# Side-chain swaps in an antibody Fv against a Corynebacterium molybdopterin converting factor

An aspartate in a loop just past the end of a strand marked the site on the target, a molybdopterin converting factor from Corynebacterium. All structures and changes in binding described here came from computation, not experiment.

Target sequence: MTTQHSDPAYVYEQTGRVTGTVITDAPLESLAAQASKDTLTQAMGALVRFEGIVRDHDGGQSVATLAYEAHPSAPEELARVAAEVAASHPVRIYAAHRTGDVPIGELAFLVLVASAHRGEAFAACAEVADRVKAEVPIWKKQGLVSGETQWVGIDE

Starting Fv: VH: QVQLQQSGAEVKKPGESLKISCKGSGYTFTNYHIGWVRQMPGKGLEWMGIIYPGDSDTRYSPSFQGQVTISADKSISTAYMQWSSLKASDTAMYYCARASRFYEYEPPFKWTYTLSIWGQGTMVTVSS VL: DIQMTQSPSTLSASVGDRVTITCRASQSIYNNLAWYQQKPGKAPKLLIYQASALQSGVPSRFSGSESGTEFTLTISSLQPDDFATYYCQQYDDDPLTFGQGTKLEIK

Co-folded model of the target and the binder:
């Protein structure tokens, strides 16, 4: 008898799942280790990780500060997007977005996708990342080095 | 650097009023909750309540509801705790702390909070 | 209210020891569990949040884990700076509640 983890029926049963979604003002880097363990099982052969990282430049100007604000509906919308992508791909999905003050070089957004084969994981990860940007009402406020304040993504 | 600076120690008599302060610096004050914790001498930690300075939304532990008032003045980045009439049993160390909040799409489907950065504490002594 | 039961109440250990402190919740709290360190005369310091996430600036010898309603704080190799009182705290539901504390003493 093959091991449980190599059985195609068992592998399929472990997909189509959301392992977690989180909106938090805490650092996402410290969540990633457990989230990876929850998402990548021994039955999965691929893990894709997308990181939205705060840069020191935006729009051709240096960025000094960044903050994220979330509409009260953002947690439900994040969970909905993840669940819809997981329903249409044979994958396991974790997604987290940070709010509040986010220092340059730190994660604002984390997506983890696991699957049996890498093609499914890449496709689902790209879809989650794109749909979260388009459909989840989170926007950012940037403080430029010039002293000017800039709002990005506010009407989504 | 994120800091919470609390007002100095207080020595009071029963029946007197008191307002202690917690000033936040190094971050956007209105973006984070401030929680309050009591520690009676030689005892553990007790959560008293939490405020969001951005809109003044405030929640209290049932044990402290009606016993204290939590407030904030966002124009000076300061949270407060106030007693209208102190009792000897109010003798304790009082901490403010900046909270981190989480919403996970799992029961209980609500915001939850930890106390990530703490002030140094304000000792309040109430004796006749 | 959710009760948090810590054990042991007091723990004696030597520098270099691996120590564990446990905390049991009276009901499911998911991963909404924090660990704090408090030294005499000082404010508590957050060590672990979401059961296993390490707070910034906390040494990697600290770790947290969960199994059902049981949560464990582990110090892999005890250092002199680690002698303190440790508290768990649930933040799944109001009122937020703390364990009674574990005093870690030098042997």
């Amino acid at each position: 008898m093959t091991t449980q983890h190599s059985d195609p029926a068992y592998v399929y049963e472990q997909t189509g799942r959301v392992t977690g979604t989180v909106i938090t003002d805490a650092p996402l880097e410290s969540l990633a280790a457990q989230a990876s363990k929850d998402t990548l099982t021994q039955a999965m052969g691929a893990l894709v990780r997308f990181e939205g990282i705060v840069r020191d430049h935006d729009g051709g100007q240096s960025v000094a500060t960044l903050a994220y604000e979330a509409h009260p509906s953002a947690p439900e919308e994040l969970a909905r997007v993840a669940a819809e992508v997981a329903a249409s791909h044979p994958v396991r999905i974790y997604a987290a977005h940070r709010t509040g003050d986010v220092p340059i070089g730190e994660l604002a957004f984390l997506v983890l996708v696991a699957s049996a084969h890498r093609g499914e994981a890449f496709a689902a990860c790209a879809e989650v990342a794109d749909r979260v940007k388009a459909e989840v009402p989170i926007w950012k406020k940037q403080g430029l080095v010039s002293g000017e304040t800039q709002w990005v993504g506010i009407d989504e | 650097q994120v800091q919470l600076q609390q007002s100095g120690a207080e020595v009071k008599k029963p029946g007197e009023s008191l307002k202690i302060s917690c000033k936040g610096s190094g971050y956007t004050f209105t973006n984070y909750h401030i929680g309050w914790v009591r520690q009676m001498p030689g005892k553990g930690l007790e959560w008293m309540g939490i405020i969001y300075p951005g809109d003044s939304d405030t929640r209290y532990s049932p044990s402290f509801q009606g016993q204290v008032t939590i407030s904030a003045d966002k124009s000076i980045s300061t949270a407060y705790m106030q007693w209208s009439s102190l009792k000897a049993s109010d003798t304790a160390m009082y901490y403010c702390a900046r909270a981190s909040r989480f919403y996970e799409y799992e029961p209980p489907f609500k915001w939850t909070y930890t106390l990530s950065i703490w002030g140094q504490g304000t000792m309040v002594t109430v004796s006749s | 209210d959710i009760q948090m039961t810590q054990s042991p109440s007091t723990l004696s250990a030597s520098v270099g020891d691996r120590v564990t402190i446990t905390c049991r919740a009276s009901q499911s709290i998911y991963n909404n569990l924090a660990w704090y360190q408090q030294k005499p005369g000082k404010a508590p310091k957050l060590l672990i949040y979401q059961a296993s996430a390490l707070q910034s600036g906390v040494p990697s010898r600290f770790s947290g884990s969960e199994s059902g309603t049981e949560f464990t704080l582990t110090i892999s190799s005890l250092q002199p700076d680690d002698f303190a009182t440790y508290y768990c705290q649930q933040y799944d539901d109001d009122p937020l509640t703390f364990g009674q504390g574990t005093k870690l003493e030098i042997k």

Numbering is sequential along the heavy chain (HC), light chain (LC) and target. Initially, HC CDR-H3 paired backbone to backbone with target Thr21, Ile23 and that aspartate, Asp25. CDR-H1 reached target Asp101, while the LC met the helix bearing target Ser30 and Leu31. Each trial was compared with the best design up to that point, called the working design.

## 1. HC F102I

HC Phe102, in CDR-H3, rested against target Thr24 and Ala26. With isoleucine there, the modelled interface improved, and the swap was kept. Ile102 packed on target Val22 and Thr24, suggesting that a compact aliphatic side chain suited the strand surface. HC Tyr105 also gained target Glu76, while HC Trp111 lost target Pro75 and LC Gln50 lost target Leu31.

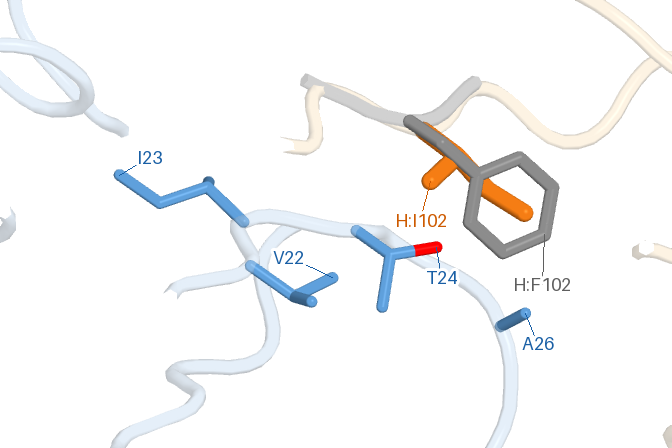
HC F102I beside target Val22, Ile23, Thr24 and Ala26, with the old side chain gray, the new one orange and the target's residues blue. Only one of the repeated predictions is pictured each time, with dashes for its possible hydrogen bonds; a bond that most other predictions lack is treated as absent in the text.

## 2. LC Y49Q

LC Tyr49, a framework residue, packed on target Ala26 and Ser30 and hydrogen-bonded to the backbone of target Pro27. Glutamine underperformed in silico and was dropped. It only grazed Ala26, and LC Leu54 lost its backbone hydrogen bond to Ser30. A flexible amide probably could not replace the ring's broad surface.

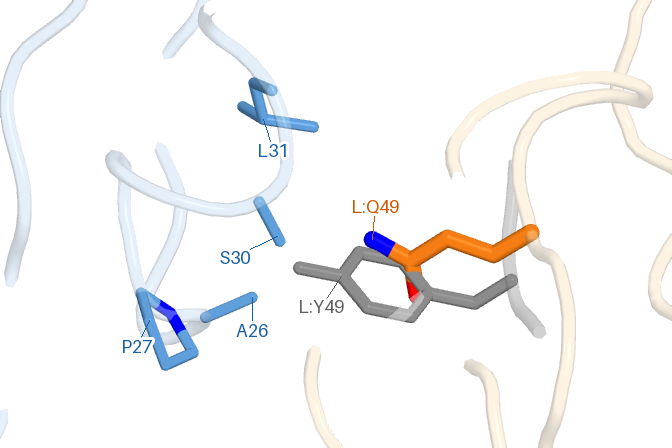
LC Y49Q with target Ala26, Pro27, Ser30 and Leu31.

## 3. HC R101K

HC Arg101, in CDR-H3, made hydrogen bonds involving backbone atoms with target Thr24 and Asp25. Lysine was predicted to be neutral and was not adopted. The same bonds persisted, so they apparently did not depend on arginine's guanidinium group.

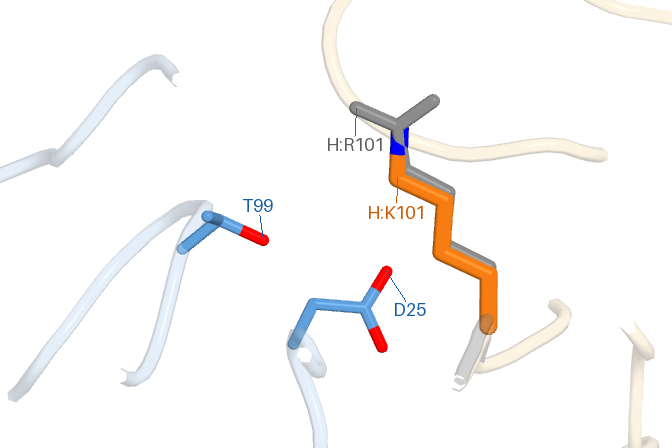
HC R101K near target Asp25 and Thr99.

## 4. HC Y32E/R101Y

HC Tyr32, in CDR-H1, lay against target Asp25, Gly100 and Asp101 and hydrogen-bonded to the Asp101 backbone; HC Arg101 bonded to target Thr24 and Asp25. The modelled interface deteriorated sharply, and the pair was rejected. The variant could not be placed reliably on the target. Adding a carboxylate and removing a positive charge near aspartates may have been unfavorable, but the swaps could not be separated.

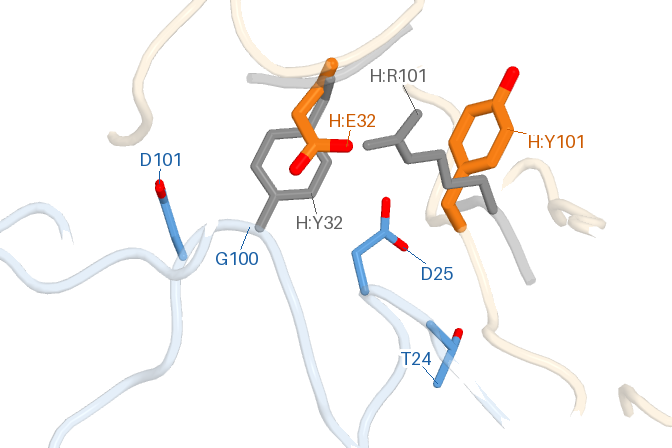
HC Y32E/R101Y laid onto the earlier design's pose, with target Thr24, Asp25, Gly100 and Asp101.

## 5. HC I102L

HC Ile102 sat on target Val22 and Thr24. Leucine performed comparably in silico, and isoleucine stayed. Leu102 touched the same residues, implying that aliphatic character and size mattered more than the position of the branch.

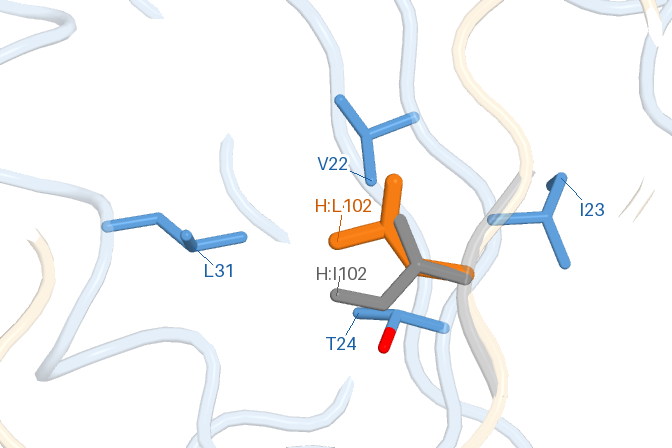
HC I102L with target Val22, Ile23, Thr24 and Leu31.

## 6. HC Y32R

Arginine replaced HC Tyr32, which contacted target Asp25, Gly100 and Asp101. The swap was predicted to be deleterious and was discarded. Arg32 formed a salt bridge with Asp25 but no longer reached the other loop residues. The ion pair perhaps failed to repay the cost of confining and desolvating a long, charged side chain.

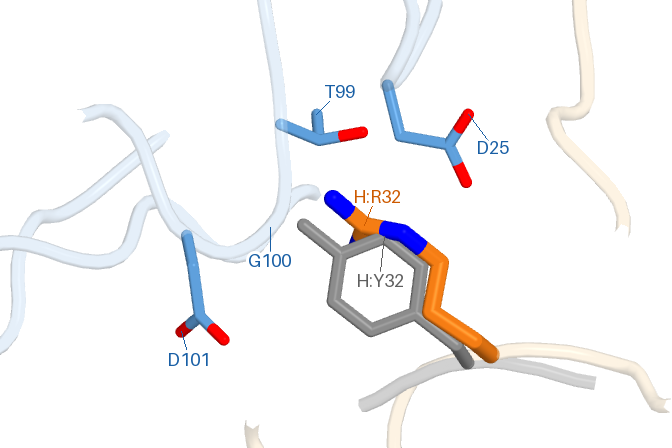
HC Y32R among target Asp25, Thr99, Gly100 and Asp101.

## 7. HC R101K/I102W

HC Arg101 bonded to target Thr24 and Asp25, and HC Ile102 packed on target Val22 and Thr24. The double swap underperformed by a wide margin in silico and was abandoned. Lys101 preserved the bonds, while Trp102 extended its packing to target Ala26 and Leu31. HC Trp111 regained target Pro75, but LC Tyr49 lost target Ser30. Because R101K alone had been neutral, tryptophan was the likely cause, perhaps crowding the site despite touching more of it.

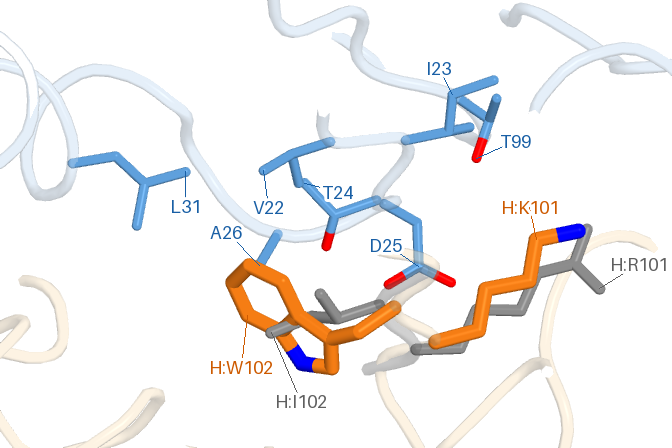
HC R101K/I102W with target Val22, Ile23, Thr24, Asp25, Ala26, Leu31 and Thr99.

## 8. HC E106Q

HC Glu106, in CDR-H3, had no persistent contact with the target. Glutamine was predicted to be beneficial and entered the working design. It made no steady contact either, so contacts did not explain the gain. Removing a negative charge may have eased longer-range repulsion from this acidic target.

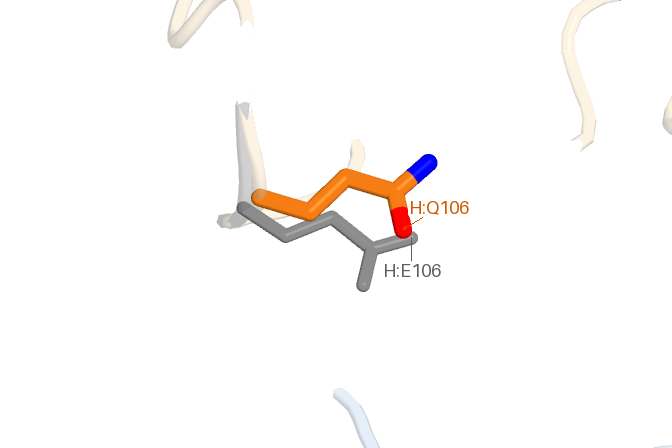
HC E106Q, with no target residue near enough to be drawn.

## 9. HC Y103I

HC Tyr103, in CDR-H3, paired with the backbone of target Ile23 and packed on target Pro75. With isoleucine the modelled interface deteriorated, so tyrosine remained. Ile103 kept both interactions and added packing on Ile23. The contact pattern offered no clear reason, although an aromatic face often fits proline well.

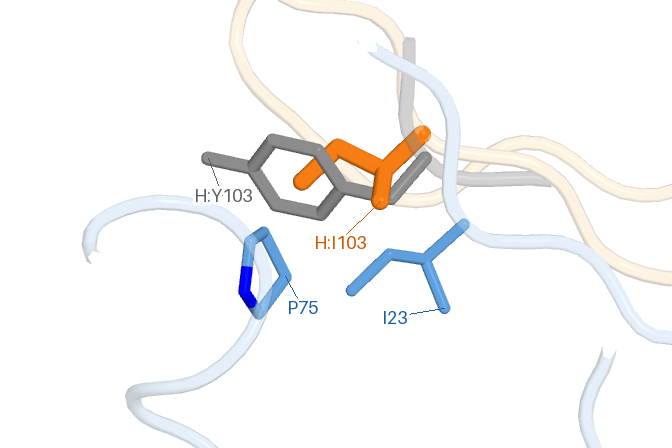
HC Y103I beside target Ile23 and Pro75.

## 10. HC R101K/LC Y91K

HC Arg101 held target Thr24 and Asp25, whereas LC Tyr91, in CDR-L3, had no stable target contact. The pair outperformed the working design in silico, and both swaps were carried forward.

Lys101 kept the same bonds, and Lys91 stayed off the target. Hydrogen bonds from HC Ser100 to target Asp25 and from LC Tyr49 to target Pro27 disappeared, as did packing of LC Ala53 on target Ser30, so contacts did not account for the result. The earlier neutrality of R101K pointed to Y91K or the combination, possibly through added positive charge.

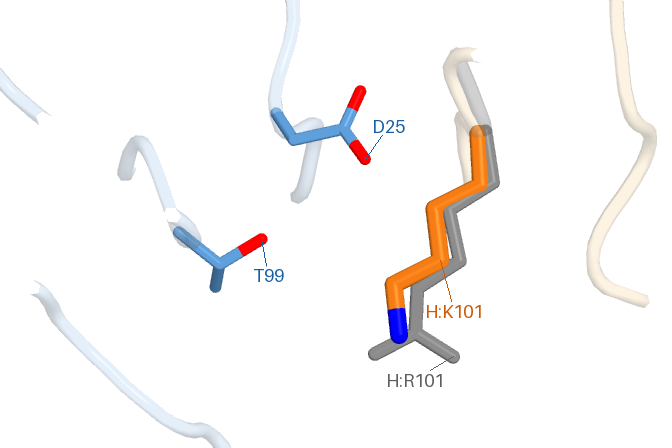
HC R101K near target Asp25 and Thr99.

## 11. HC K101H

HC Lys101 hydrogen-bonded to target Thr24 and Asp25. Histidine was predicted to be deleterious and was not retained. It kept those bonds, packed on both residues and hydrogen-bonded to target Thr99, while LC Tyr49 picked up target Leu31. A mostly uncharged ring probably complemented Asp25 less well than lysine or arginine.

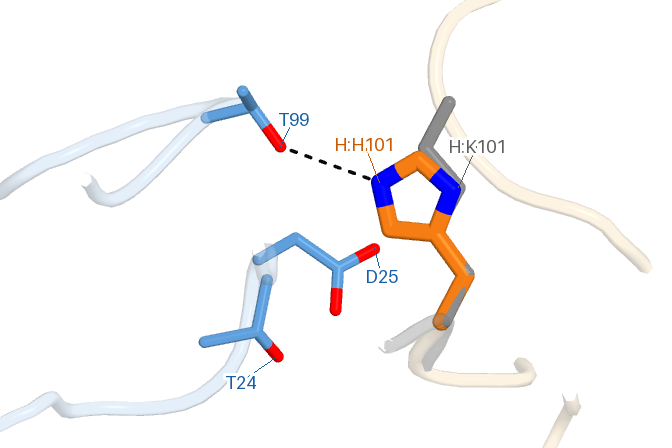
HC K101H with target Thr24, Asp25 and Thr99.

## 12. HC T28S/Y105L

HC Thr28, in CDR-H1, hydrogen-bonded to target Asp101. HC Tyr105, in CDR-H3, paired with the backbone of target Thr21 and packed on helical target residues Glu76 and Ala79. Together the swaps underperformed in silico and were set aside.

Ser28 scarcely reached Asp101, and HC Asn31 and Tyr32 lost a hydrogen bond and packing there, respectively. Leu105 kept Thr21 and Ala79 but lost Glu76, while LC Tyr49 gained target Leu31. Either swap could have been responsible.

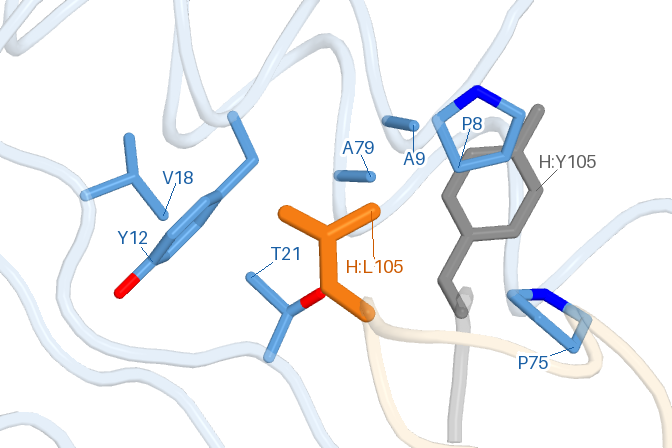
HC Y105L with target Pro8, Ala9, Tyr12, Val18, Thr21, Pro75 and Ala79.

## 13. HC Y32A

HC Tyr32 now packed on target Asp25 and Asp101 and bonded to the latter's backbone. Alanine left the modelled interface essentially unchanged and was not kept. Ala32 made no lasting contact, HC Thr28 and Asn31 lost their bonds to Asp101, and HC Ile102 gained target Leu31. The CDR-H1 contacts thus seemed dispensable, suggesting that arginine's earlier penalty came from what it introduced.

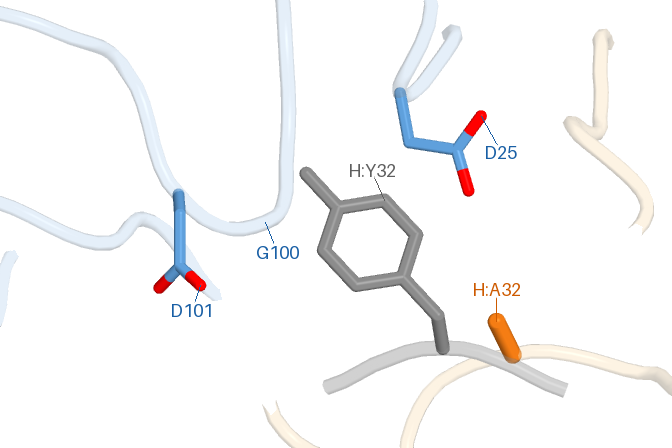
HC Y32A near target Asp25, Gly100 and Asp101.

## 14. HC Y105W

HC Tyr105 paired with target Thr21 and leaned on target Glu76 and Ala79. Tryptophan was predicted to be neutral, leaving the working design as it was. Trp105 preserved these contacts and added target Pro75, so the helix surface apparently had room for a larger ring without rewarding it.

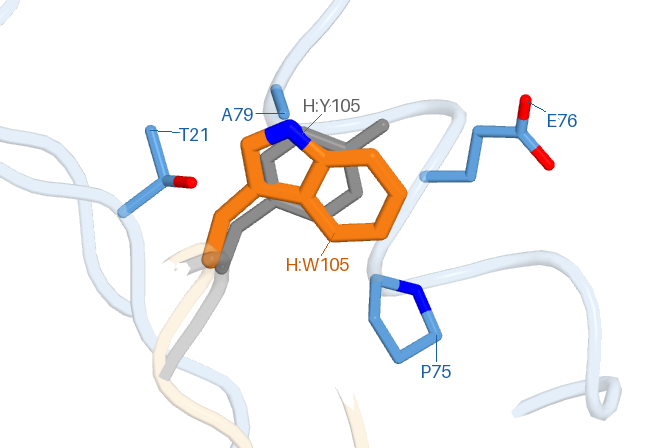
HC Y105W with target Thr21, Pro75, Glu76 and Ala79.

## 15. HC S100V/LC S56L

HC Ser100, in CDR-H3, only brushed target Asp25, and LC Ser56, in CDR-L2, only brushed target Ser30. The pair matched the working design in silico and was not adopted. Val100 packed on target Asp25 and Ala26, Leu56 on target Pro27 and Glu29, and LC Tyr49 gained target Leu31. Hydrophobic bulk may have offered little on these partly charged surfaces.

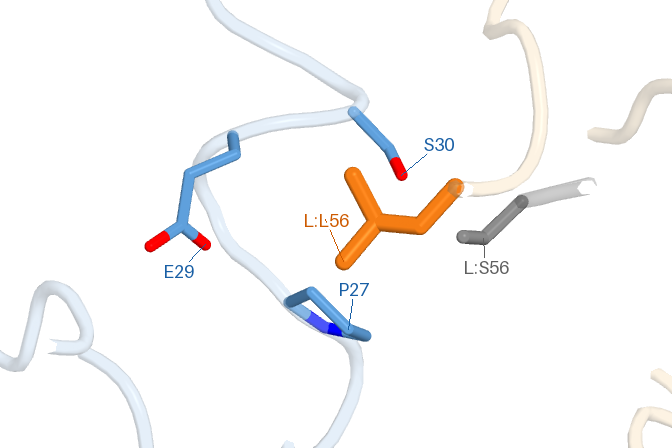
LC S56L beside target Pro27, Glu29 and Ser30.

## 16. LC L54S

LC Leu54, in CDR-L2, by now made only marginal contact with target Ser30. Serine was predicted to be neutral, and leucine stayed. A backbone hydrogen bond to Ser30 returned and HC Ile102 reached target Leu31, but the side chain at this peripheral position seemed to matter little.

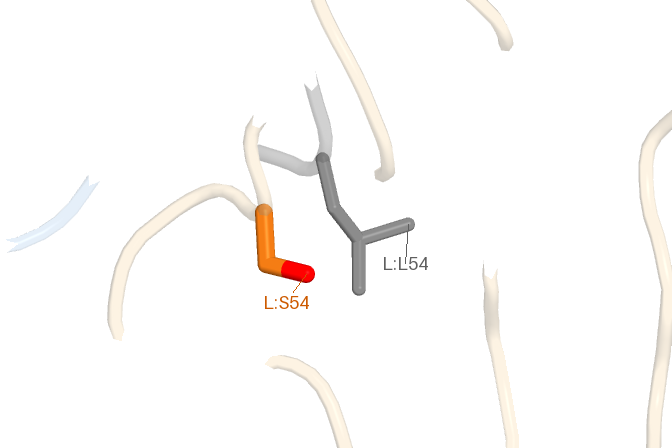
LC L54S, with no target residue close enough to be drawn.

## 17. HC Y32F

HC Tyr32 packed on target Asp25 and Asp101 and hydrogen-bonded to the Asp101 backbone. With phenylalanine the modelled interface held steady, and the swap was not taken up. Phe32 retained the packing without the bond, and HC Ile102 gained target Leu31. As with alanine, the hydroxyl appeared unnecessary.

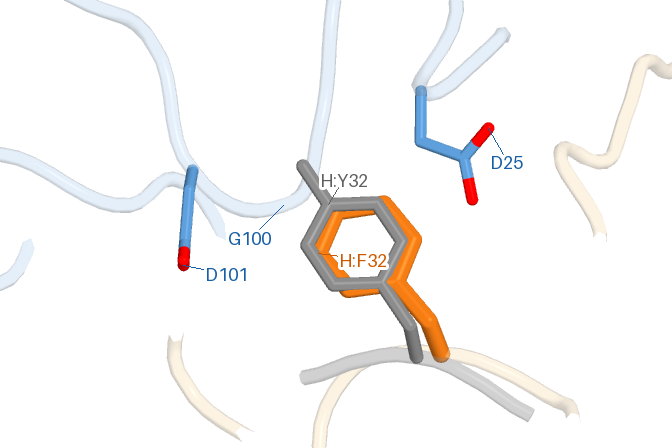
HC Y32F among target Asp25, Gly100 and Asp101.

## The best design and what the target favors

The best design came from trial 10 and carried HC R101K/F102I/E106Q and LC Y91K. It far outperformed the starting Fv in silico, and its interface was predicted with confidence.

Final Fv: VH: QVQLQQSGAEVKKPGESLKISCKGSGYTFTNYHIGWVRQMPGKGLEWMGIIYPGDSDTRYSPSFQGQVTISADKSISTAYMQWSSLKASDTAMYYCARASKIYEYQPPFKWTYTLSIWGQGTMVTVSS VL: DIQMTQSPSTLSASVGDRVTITCRASQSIYNNLAWYQQKPGKAPKLLIYQASALQSGVPSRFSGSESGTEFTLTISSLQPDDFATYYCQQKDDDPLTFGQGTKLEIK

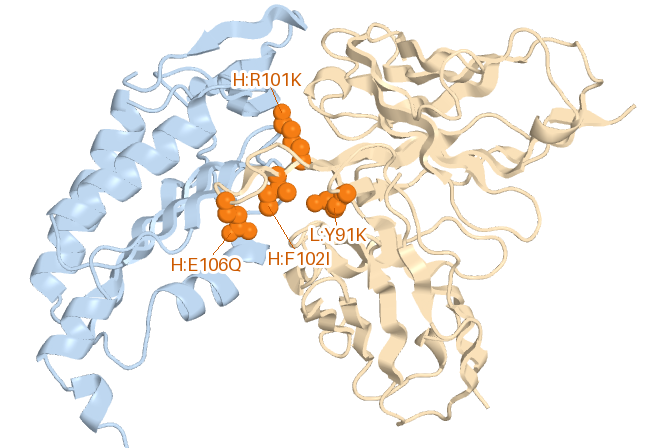
The final complex, with the target pale blue, the binder pale orange and side chains that differ from the start as orange spheres.

CDR-H3 carried the modelled interface, with HC positions 101, 103 and 105 pairing with the target backbone at Asp25, Ile23 and Thr21. The predictions favored lysine or arginine at HC 101, isoleucine or leucine at HC 102 over target Val22 and Thr24, and tyrosine at HC 103 against target Pro75. Tyrosine and tryptophan served equally at HC 105, and tyrosine was preferred to glutamine at LC 49. Away from direct contact, glutamine at HC 106 was favored, as was lysine at LC 91 together with HC Lys101, possibly for electrostatic reasons.

HC 32 accepted tyrosine, phenylalanine or alanine, but the predictions argued against arginine there and against glutamate combined with HC Tyr101. They also disfavored histidine at HC 101, bulky aromatics at HC 102, isoleucine at HC 103 and the HC T28S/Y105L pair. Extra contacts alone were a poor guide to predicted binding.